The target is a bacterial CheW-like domain-containing protein.

Target sequence: MVDNKNEVAQDTPQEEKETEEIQQFIGIQLNNEIYGIPVEKIKTIVKPLRITSIPGTSPHIMGLMNLHGEILCVVDVRILLNMGKSVPTDNSRVVVIKTAEGPVGIFCDEVIDIYDIKEKNIEATLLTLSAEISAYIQGQIQVESGLMGILDIEKLLFKQEK

Starting antibody Fv, with heavy (H:) and light (L:) chains each numbered sequentially: VH: QVQLVESGPALVKPTQTLTLTCSFSGFSLSDYGMFVSWIRQPPGKALEWLALISYDDGKSYSSSLKTRLTISKDTSKSQVVLTMTNMDPVDTATYYCARVLEDDDTQLLYIDLWGRGTLVTVSS VL: QPVLTQPPSASGTPGQRVTISCSGSSSNIGNYYVSWYQQVPGTAPKLLIYGNSNRPSGVPDRFSGSKSATSASLAISGLQSEDEADYYCAARKLSPRPSLVFGGGTKLTVL

Computed backbone of the complex, before any changes:
């Protein structure tokens, strides 16, 4: 019936701290799992263009891609998450992430959809993820196509602080 | 001369499938950066984007209508076809086909030419 | 509910300047260019502004467009009676494949 309305008005409910804020995420598929990236971290989503490999770089660096005359690094996030190397298909996409050092592309098996999520519906990540992956997950939520882990993309991209 | 012409007008019964053909001339849908889109406008109401098909056969649909829409092209006939299933009286509208252009940086996507539109009436 | 928000109406007298706003979000106007369309009643829309501020050939320079953050604006200076029409903004939306979103339209009345 009442779901913690004990807050009484006395104080006023007022400040209703229940957030009704809607956050938008792009759902990406990596292996058979769904991950969300906040829309505000994304510059654009493109089909993979030619990616020119760079000898001597770490395995997760797929190479450089020329986007409109801007050269950006493309990263295989499956490798960063220990999920095996990405295999390009017609469904593959590059999600271009805004970073302080400039845009970085991440290679995705597929981009599924944009999701509008109420912030209060995001749950902690303790339930079903491996310890290795959950280090990069900020929360999770059930969406129509399955459970979506909200990815801390900047933590993942810069984990190489060796 | 660049033109797009929608088939119709059409009268459709509820639950039937609507098929609209856009015949165009003066450009090729196989040229880079060329798209054709369908947009509708119920009488007295706002424009509503329905679907888009690209030069490389990529397709996108309005999220609210995607289960009812299919877009396809026949490049050799310079035609794009939209089908919409399970028509309802609320789908009565003018349907436009339009040419959409994209530049290489994927940030510029706009309609540079509209067809005259075709009235589709769904009987009640 | 249109994805982009426009005032439903605007008005001005001949010779005045009128602006029409278009409010979006980071997933559309925040990352992508805006276009504007004019629709005279009974006719198909036509392109008025593309790429935020560019006018195609044949559009008078009294029409101008701008964008800031997640909002766009169409300005019409030297308002004329033939400018009475509906005006729509549109933008690309962040999505797996290219797609468009429209504003709800603004009916401009010239008094």
């Amino acid at each position: 019936m009442v779901d913690n309305k004990n807050e009484v008005a006395q104080d006023t409910p007022q400040e209703e701290k229940e957030t009704e804020e809607i956050q938008q995420f792009i759902g990406i598929q990596l292996n058979n799992e769904i991950y969300g990236i906040p829309v505000e971290k994304i510059k654009t989503i493109v089909k993979p263009l030619r990616i020119t490999s760079i000898p001597g770089t770490s395995p997760h660096i797929m190479g450089l891609m020329n986007l409109h005359g801007e050269i950006l690094c493309v990263v295989d996030v499956r490798i960063l998450l220990n999920m095996g190397k990405s295999v390009p298909t017609d469904n593959s996409r590059v999600v271009v992430i805004k970073t302080a050092e400039g845009p970085v592309g991440i290679f995705c098996d597929e981009v599924i959809d944009i999701y509008d999520i109420k912030e209060k519906n995001i749950e902690a990540t303790l339930l079903t993820l491996s310890a290795e992956i959950s280090a990069y997950i900020q929360g999770q939520i059930q969406v129509e196509s399955g459970l979506m882990g909200i990815l801390d993309i900047e933590k993942l991209l810069f984990k190489q602080e060796k | 001369q660049v033109q797009l012409v929608e088939s119709g007008p059409a009268l459709v019964k509820p639950t039937q499938t609507l098929t609209l053909t856009c015949s165009f001339s003066g450009f090729s849908l196989s040229d880079y950066g060329m798209f054709v889109s369908w947009i509708r406008q119920p009488p007295g109401k706002a424009l509503e984007w329905l679907a888009l098909i690209s030069y490389d056969d990529g397709k996108s649909y309005s999220s609210s209508l995607k289960t009812r829409l299919t877009i396809s092209k026949d490049t050799s006939k310079s035609q794009v076809v939209l089908t919409m299933t399970n028509m309802d009286p609320v789908d009565t509208a003018t349907y436009y086909c339009a040419r959409v252009l994209e530049d290489d940086d994927t940030q510029l996507l706009y309609i540079d030419l509209w067809g005259r539109g075709t009235l589709v009436t769904v009987s009640s | 509910q249109p994805v982009l928000t426009q005032p439903p109406s605007a008005s001005g007298t001949p010779g005045q300047r009128v602006t029409i706003s278009c409010s979006g979000s980071s997933s559309n106007i925040g990352n992508y260019y805006v276009s504007w369309y004019q629709q005279v009643p009974g006719t198909a829309p036509k392109l008025l502004i593309y790429g935020n501020s560019n006018r195609p050939s044949g559009v008078p320079d009294r029409f101008s467009g701008s964008k800031s953050a997640t909002s766009a604006s169409l300005a019409i200076s030297g308002l004329q009676s033939e400018d009475e029409a509906d005006y729509y903004c549109a933008a690309r939306k962040l999505s797996p494949r290219p797609s468009l979103v429209f504003g709800g339209g603004t009916k401009l009345t010239v008094l």

Every structure and outcome here is computed from models of the binding interface, not measured.

## Candidate 1: Light-chain loops

The replacements are L:Y32A, L:S95L and L:R97Q. In CDR-L1, L:Tyr32 hydrogen-bonds to the target's Thr44 (target residues carry no prefix). In CDR-L3, L:Ser95 grazes Ile45 and L:Arg97 sits near the like-charged Arg93.

The candidate ranks far worse than the starting design, which remains the template, our best design so far. No reliable pose emerges. Losing the tyrosine's bond or crowding position 95 may outweigh any relief from charge repulsion.

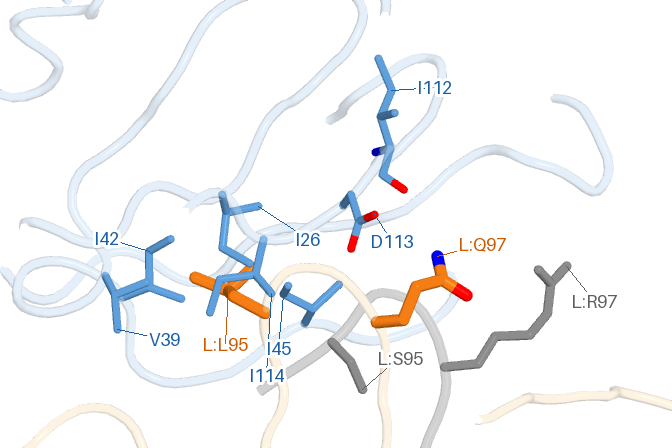
L:R97Q and L:S95L, laid onto the earlier pose near Ile26, Ile45 and Asp113, with old side chains gray, new ones orange and target residues blue. The close-ups each come from a single predicted structure, whose polar contacts are dashed; the description keeps to bonds found in a majority of the models.

## Candidate 2: CDR-L1 hydroxyls

L:S27V and L:Y32N replace the hydrogen-bond partners of Gln24 and Thr44, respectively.

Predicted binding is greatly reduced, and the model cannot place the antibody with confidence. Valine has no hydroxyl and asparagine lacks tyrosine's reach, so either could be responsible.

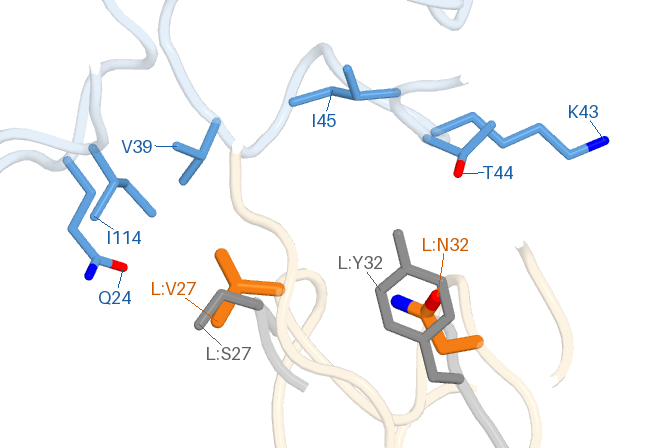
L:S27V and L:Y32N with Gln24, Lys43 and Thr44.

## Candidate 3: Serine and asparagine

Here L:S27G accompanies L:N31L. The serine bonds to Gln24, while L:Asn31 bonds to both Lys98 and the backbone of Ile42.

The result is a large predicted loss, with no dependable pose. Neither new side chain can hydrogen-bond, which suggests that this part of the target needs polar partners.

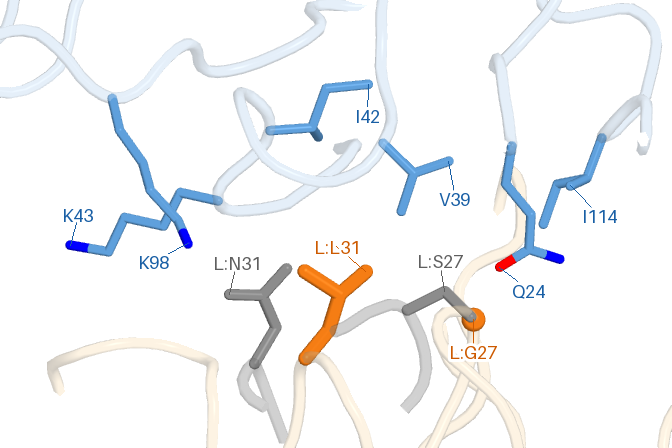
L:N31L and L:S27G with Gln24, Ile42 and Lys98.

## Candidate 4: Light-chain position 95

L:S95G removes the small CDR-L3 side chain that brushes Ile45.

Predicted affinity increases, and this becomes the template. The glycine lightly touches Ile26 and Ile45, and nearby L:Lys93 now packs against Ile114. Glycine's backbone freedom probably lets the loop settle closer to this hydrophobic surface.

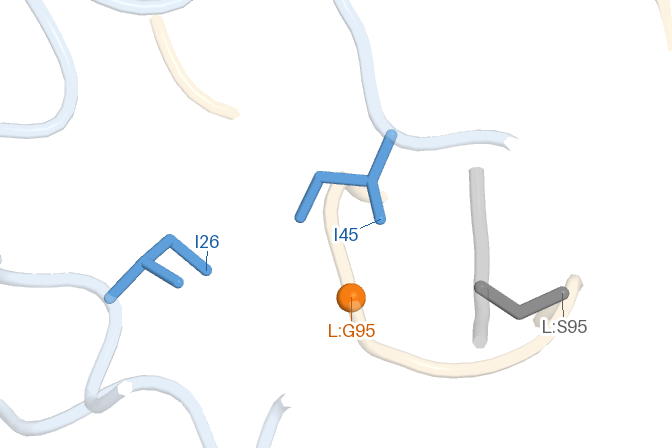
L:S95G beside Ile26 and Ile45.

## Candidate 5: Across CDR-L1 and CDR-L3

This candidate combines L:S26A, L:N31V and L:G95N. L:Ser26 skims Val39 and Glu40, L:Asn31 rests on Lys43 while bonding to Ile42 and Lys98, and L:Gly95 grazes Ile26 and Ile45.

By the model, it is far less likely to bind, and its pose is uncertain. Valine cannot reproduce the amide's bonds, and asparagine may crowd position 95, but the effects cannot be separated.

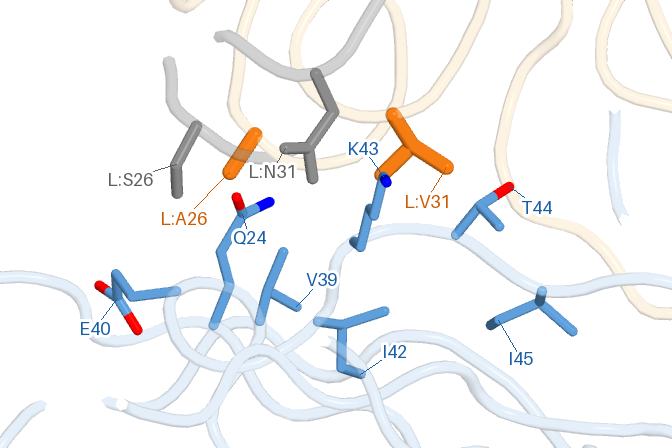
L:N31V and L:S26A with Val39, Glu40, Ile42 and Lys43.

## Candidate 6: Two changes of charge

H:G58D is paired with L:K93Q. H:Gly58, in CDR-H2, has no steady target contact, and L:Lys93 packs against Ile114.

A large predicted gain follows, so both replacements join the template. H:Asp58 packs against Lys47 and forms a salt bridge with Arg93, while L:Gln93 only grazes Ile114. An acid facing this basic patch is the likeliest explanation, though removing the lysine's charge may also help.

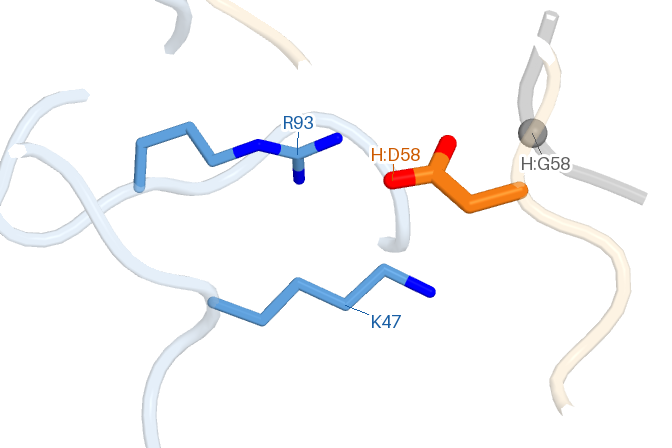
H:G58D with Lys47 and Arg93.

## Candidate 7: CDR-H3 and CDR-L1

The replacements are H:Q107D, H:L108A and L:S26T. H:Gln107 brushes Lys43, H:Leu108 has no steady contact, and L:Ser26 lightly touches Gln24, Val39 and Glu40.

This design ranks better and takes over as the template. H:Asp107 hydrogen-bonds to and packs against Thr44, L:Thr26 rests on Val39, and H:Ala108 stays clear of the target. At His68, H:Glu102 gains packing and H:Thr106 a backbone hydrogen bond, while H:Tyr32 loses its hold. The new carboxylate and threonine's extra methyl are both plausible contributors.

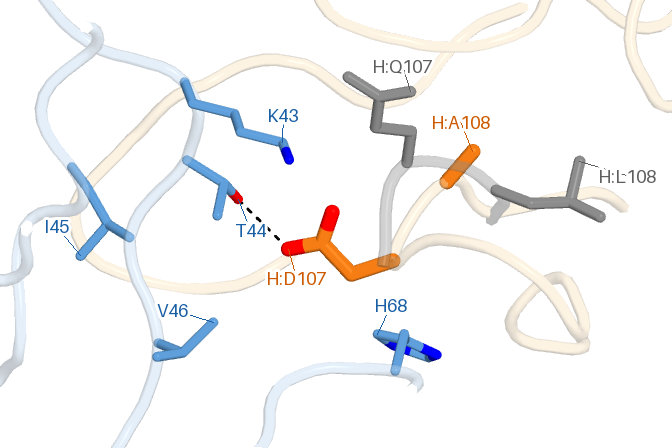
H:Q107D and H:L108A with Lys43, Thr44 and His68.

## Candidate 8: Light-chain positions 32 and 94

L:Y32K replaces the ring that packs against and bonds to Thr44. L:L94F enlarges a leucine nestled among Ile26, Val39, Ile42, Thr44 and Ile45.

Predicted affinity decreases sharply, so the template stays. The pose shifts: L:Phe94 keeps the leucine's neighbors and adds Lys43, but L:Lys32 hardly reaches Lys43 or Thr44, and several CDR-H3 contacts disappear. The phenyl ring may be too bulky, or the lysine poorly suited to a site beside Lys43.

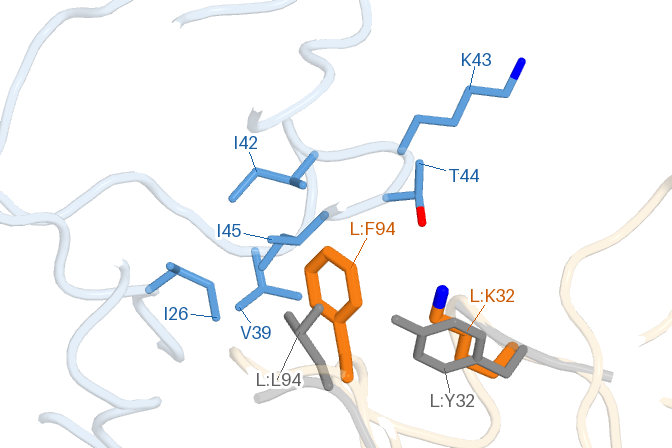
L:L94F and L:Y32K near Ile26, Val39, Lys43 and Thr44, with the old binder laid onto the new pose.

## Candidate 9: Glycine, aspartate and proline

H:G33L, H:D56Y and L:P96G come together. H:Gly33 has no steady contact. H:Asp56 holds Lys47 through a salt bridge, packing and a backbone hydrogen bond. L:Pro96 packs against Val111 and Asp113 and has a backbone hydrogen bond with Arg93.

The combination ranks far worse. H:Tyr56 loses Lys47, L:Gly96 keeps the Arg93 bond but not the packing, and H:Leu33 merely brushes His68. The missing salt bridge and proline ring probably both matter.

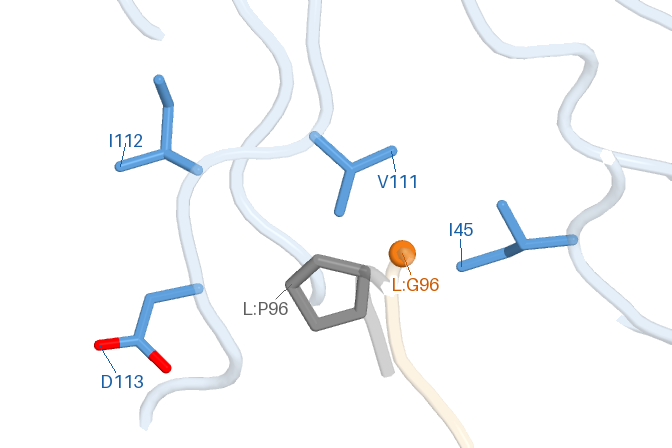
L:P96G with Val111, Ile112 and Asp113.

## Candidate 10: Heavy-chain acids

H:D58S, H:E102Y and H:D107N each remove a negative charge. H:Asp58 forms salt bridges with Lys47 and Arg93, H:Glu102 packs against His68, and H:Asp107 bonds to Thr44.

Predicted binding is much reduced. H:Tyr102 and H:Asn107 preserve packing, but the Thr44 bond disappears. H:Ser58 only grazes Lys47, and even the unchanged H:Asp56 loses that lysine. The two CDR-H2 acids may work as a pair.

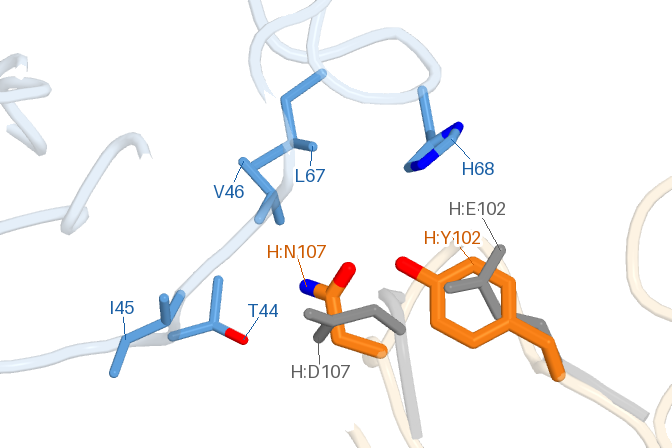
H:D107N and H:E102Y with Thr44 and His68.

## Candidate 11: Light-chain position 96

L:P96I alone replaces the proline that contacts Arg93, Val111 and Asp113.

This brings a predicted loss. Isoleucine still packs against Val111, but the other contacts go, as does the salt bridge between H:Asp58 and Arg93. Proline's rigid ring probably shapes the loop in a way that hydrophobic bulk cannot.

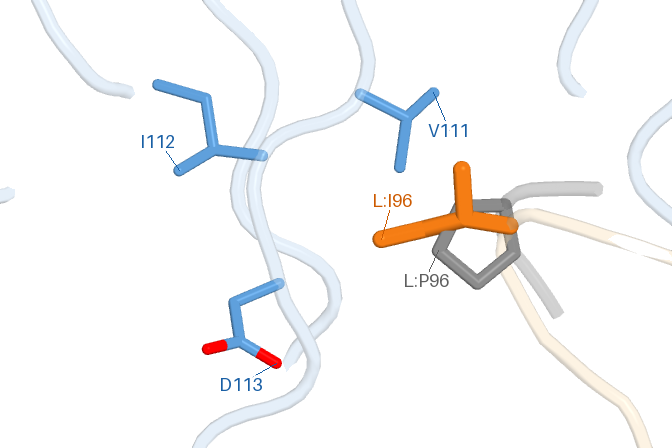
L:P96I with Val111, Ile112 and Asp113.

## Candidate 12: Two glutamates

H:D58E lengthens the acid that bridges Lys47 and Arg93. L:R92E reverses the charge of an arginine that hydrogen-bonds to the Ile45 backbone.

The pair ranks worse than the template. H:Glu58 keeps the salt bridges, but L:Glu92 has no steady contact, and H:Asp56 loses its packing and backbone bond with Lys47. A new salt bridge from H:Lys66 to Asp113 does not make up the difference. Losing the arginine is a likely cause, though the longer acid may also disturb CDR-H2.

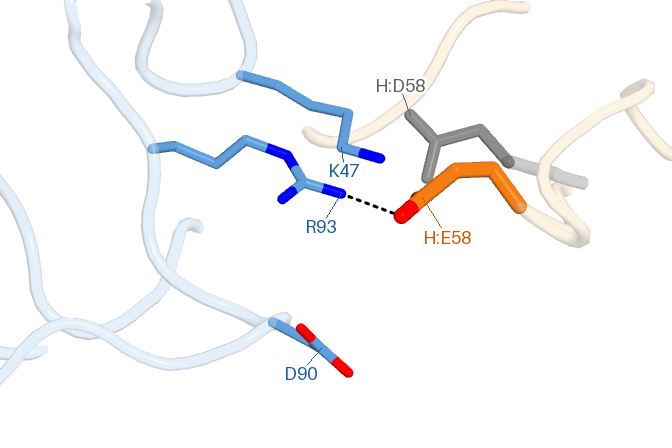
H:D58E with Lys47, Asp90 and Arg93.

## Candidate 13: Aspartate and leucine

H:D56Y returns, now with L:L94A. The aspartate pairs with Lys47, and the leucine fills the patch around Ile26, Val39, Ile42 and Ile45.

The model finds this design much less likely to bind and offers no trustworthy pose. Tyrosine cannot form the salt bridge, and alanine probably leaves the hydrophobic patch underfilled.

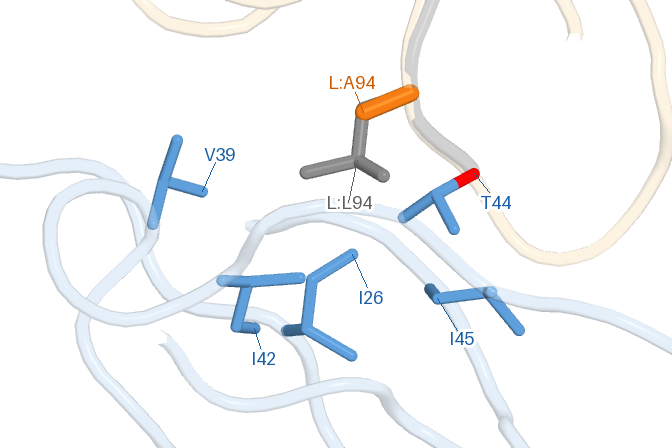
L:L94A, laid onto the earlier pose, with Ile26, Val39, Ile42, Thr44 and Ile45.

## Candidate 14: Heavy-chain position 32

H:Y32F removes the hydroxyl from a CDR-H1 tyrosine that only brushes His68.

Predicted binding is essentially unchanged, and the template keeps its tyrosine. H:Phe32 has no steady contact. With CDR-H3 engaging His68, the hydroxyl seems dispensable.

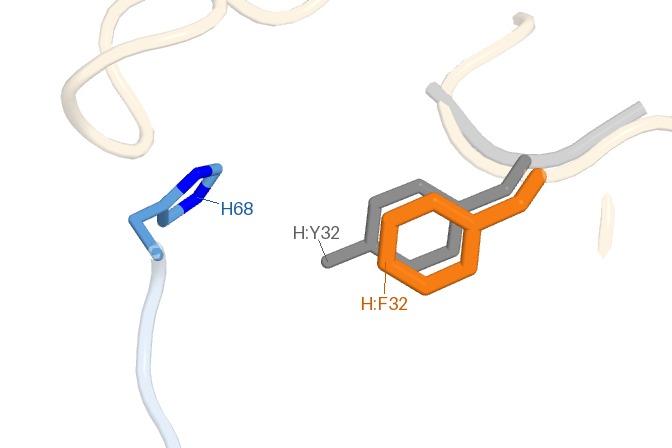
H:Y32F near His68.

## Candidate 15: CDR-H2 and CDR-L1

H:D56N, L:T26G and L:S27N alter the residues that contact Lys47, Val39 and Gln24, respectively.

Predicted affinity decreases steeply, and the pose is unresolved. Asparagine keeps aspartate's shape without its charge, which could explain the drop, but so could the two CDR-L1 replacements.

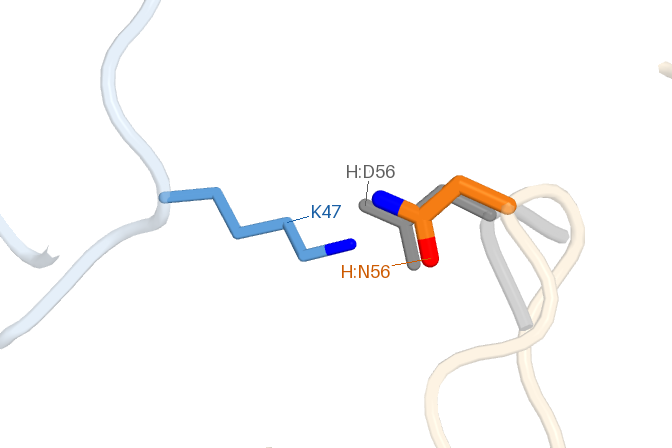
H:D56N beside Lys47.

## What this target wants

The best design is candidate 7, which carries H:G58D, H:Q107D, H:L108A, L:S26T, L:K93Q and L:S95G. It ranks far better than the start and has a confidently predicted interface.

Its sequence is: VH: QVQLVESGPALVKPTQTLTLTCSFSGFSLSDYGMFVSWIRQPPGKALEWLALISYDDDKSYSSSLKTRLTISKDTSKSQVVLTMTNMDPVDTATYYCARVLEDDDTDALYIDLWGRGTLVTVSS VL: QPVLTQPPSASGTPGQRVTISCSGSTSNIGNYYVSWYQQVPGTAPKLLIYGNSNRPSGVPDRFSGSKSATSASLAISGLQSEDEADYYCAARQLGPRPSLVFGGGTKLTVL

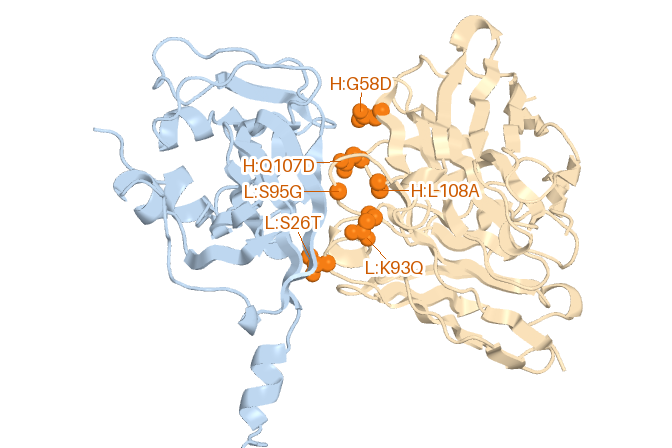
The whole final complex, with the target pale blue, the binder pale orange and side chains that differ from the start as orange spheres.

The predictions favor acids at H:56 and H:58, facing Lys47 and Arg93. In CDR-L3, they favor leucine at L:94 against Ile26, Val39, Ile42 and Ile45, followed by a flexible glycine at L:95 and a rigid proline at L:96.

Hydrogen bonds complete the modelled interface: L:Ser27 to Gln24, L:Asn31 to Lys98 and the Ile42 backbone, L:Arg92 to the Ile45 backbone, and both L:Tyr32 and H:Asp107 to Thr44. L:Thr26 adds packing on Val39, and CDR-H3 covers His68.

The models argue against neutralizing the CDR-H2 acids, stripping CDR-L1 of its polar groups, resizing L:Leu94 or replacing L:Pro96. Most of this evidence comes from combined replacements, so the case is firmest for L:Gly95 and L:Pro96, whose effects were seen in isolation.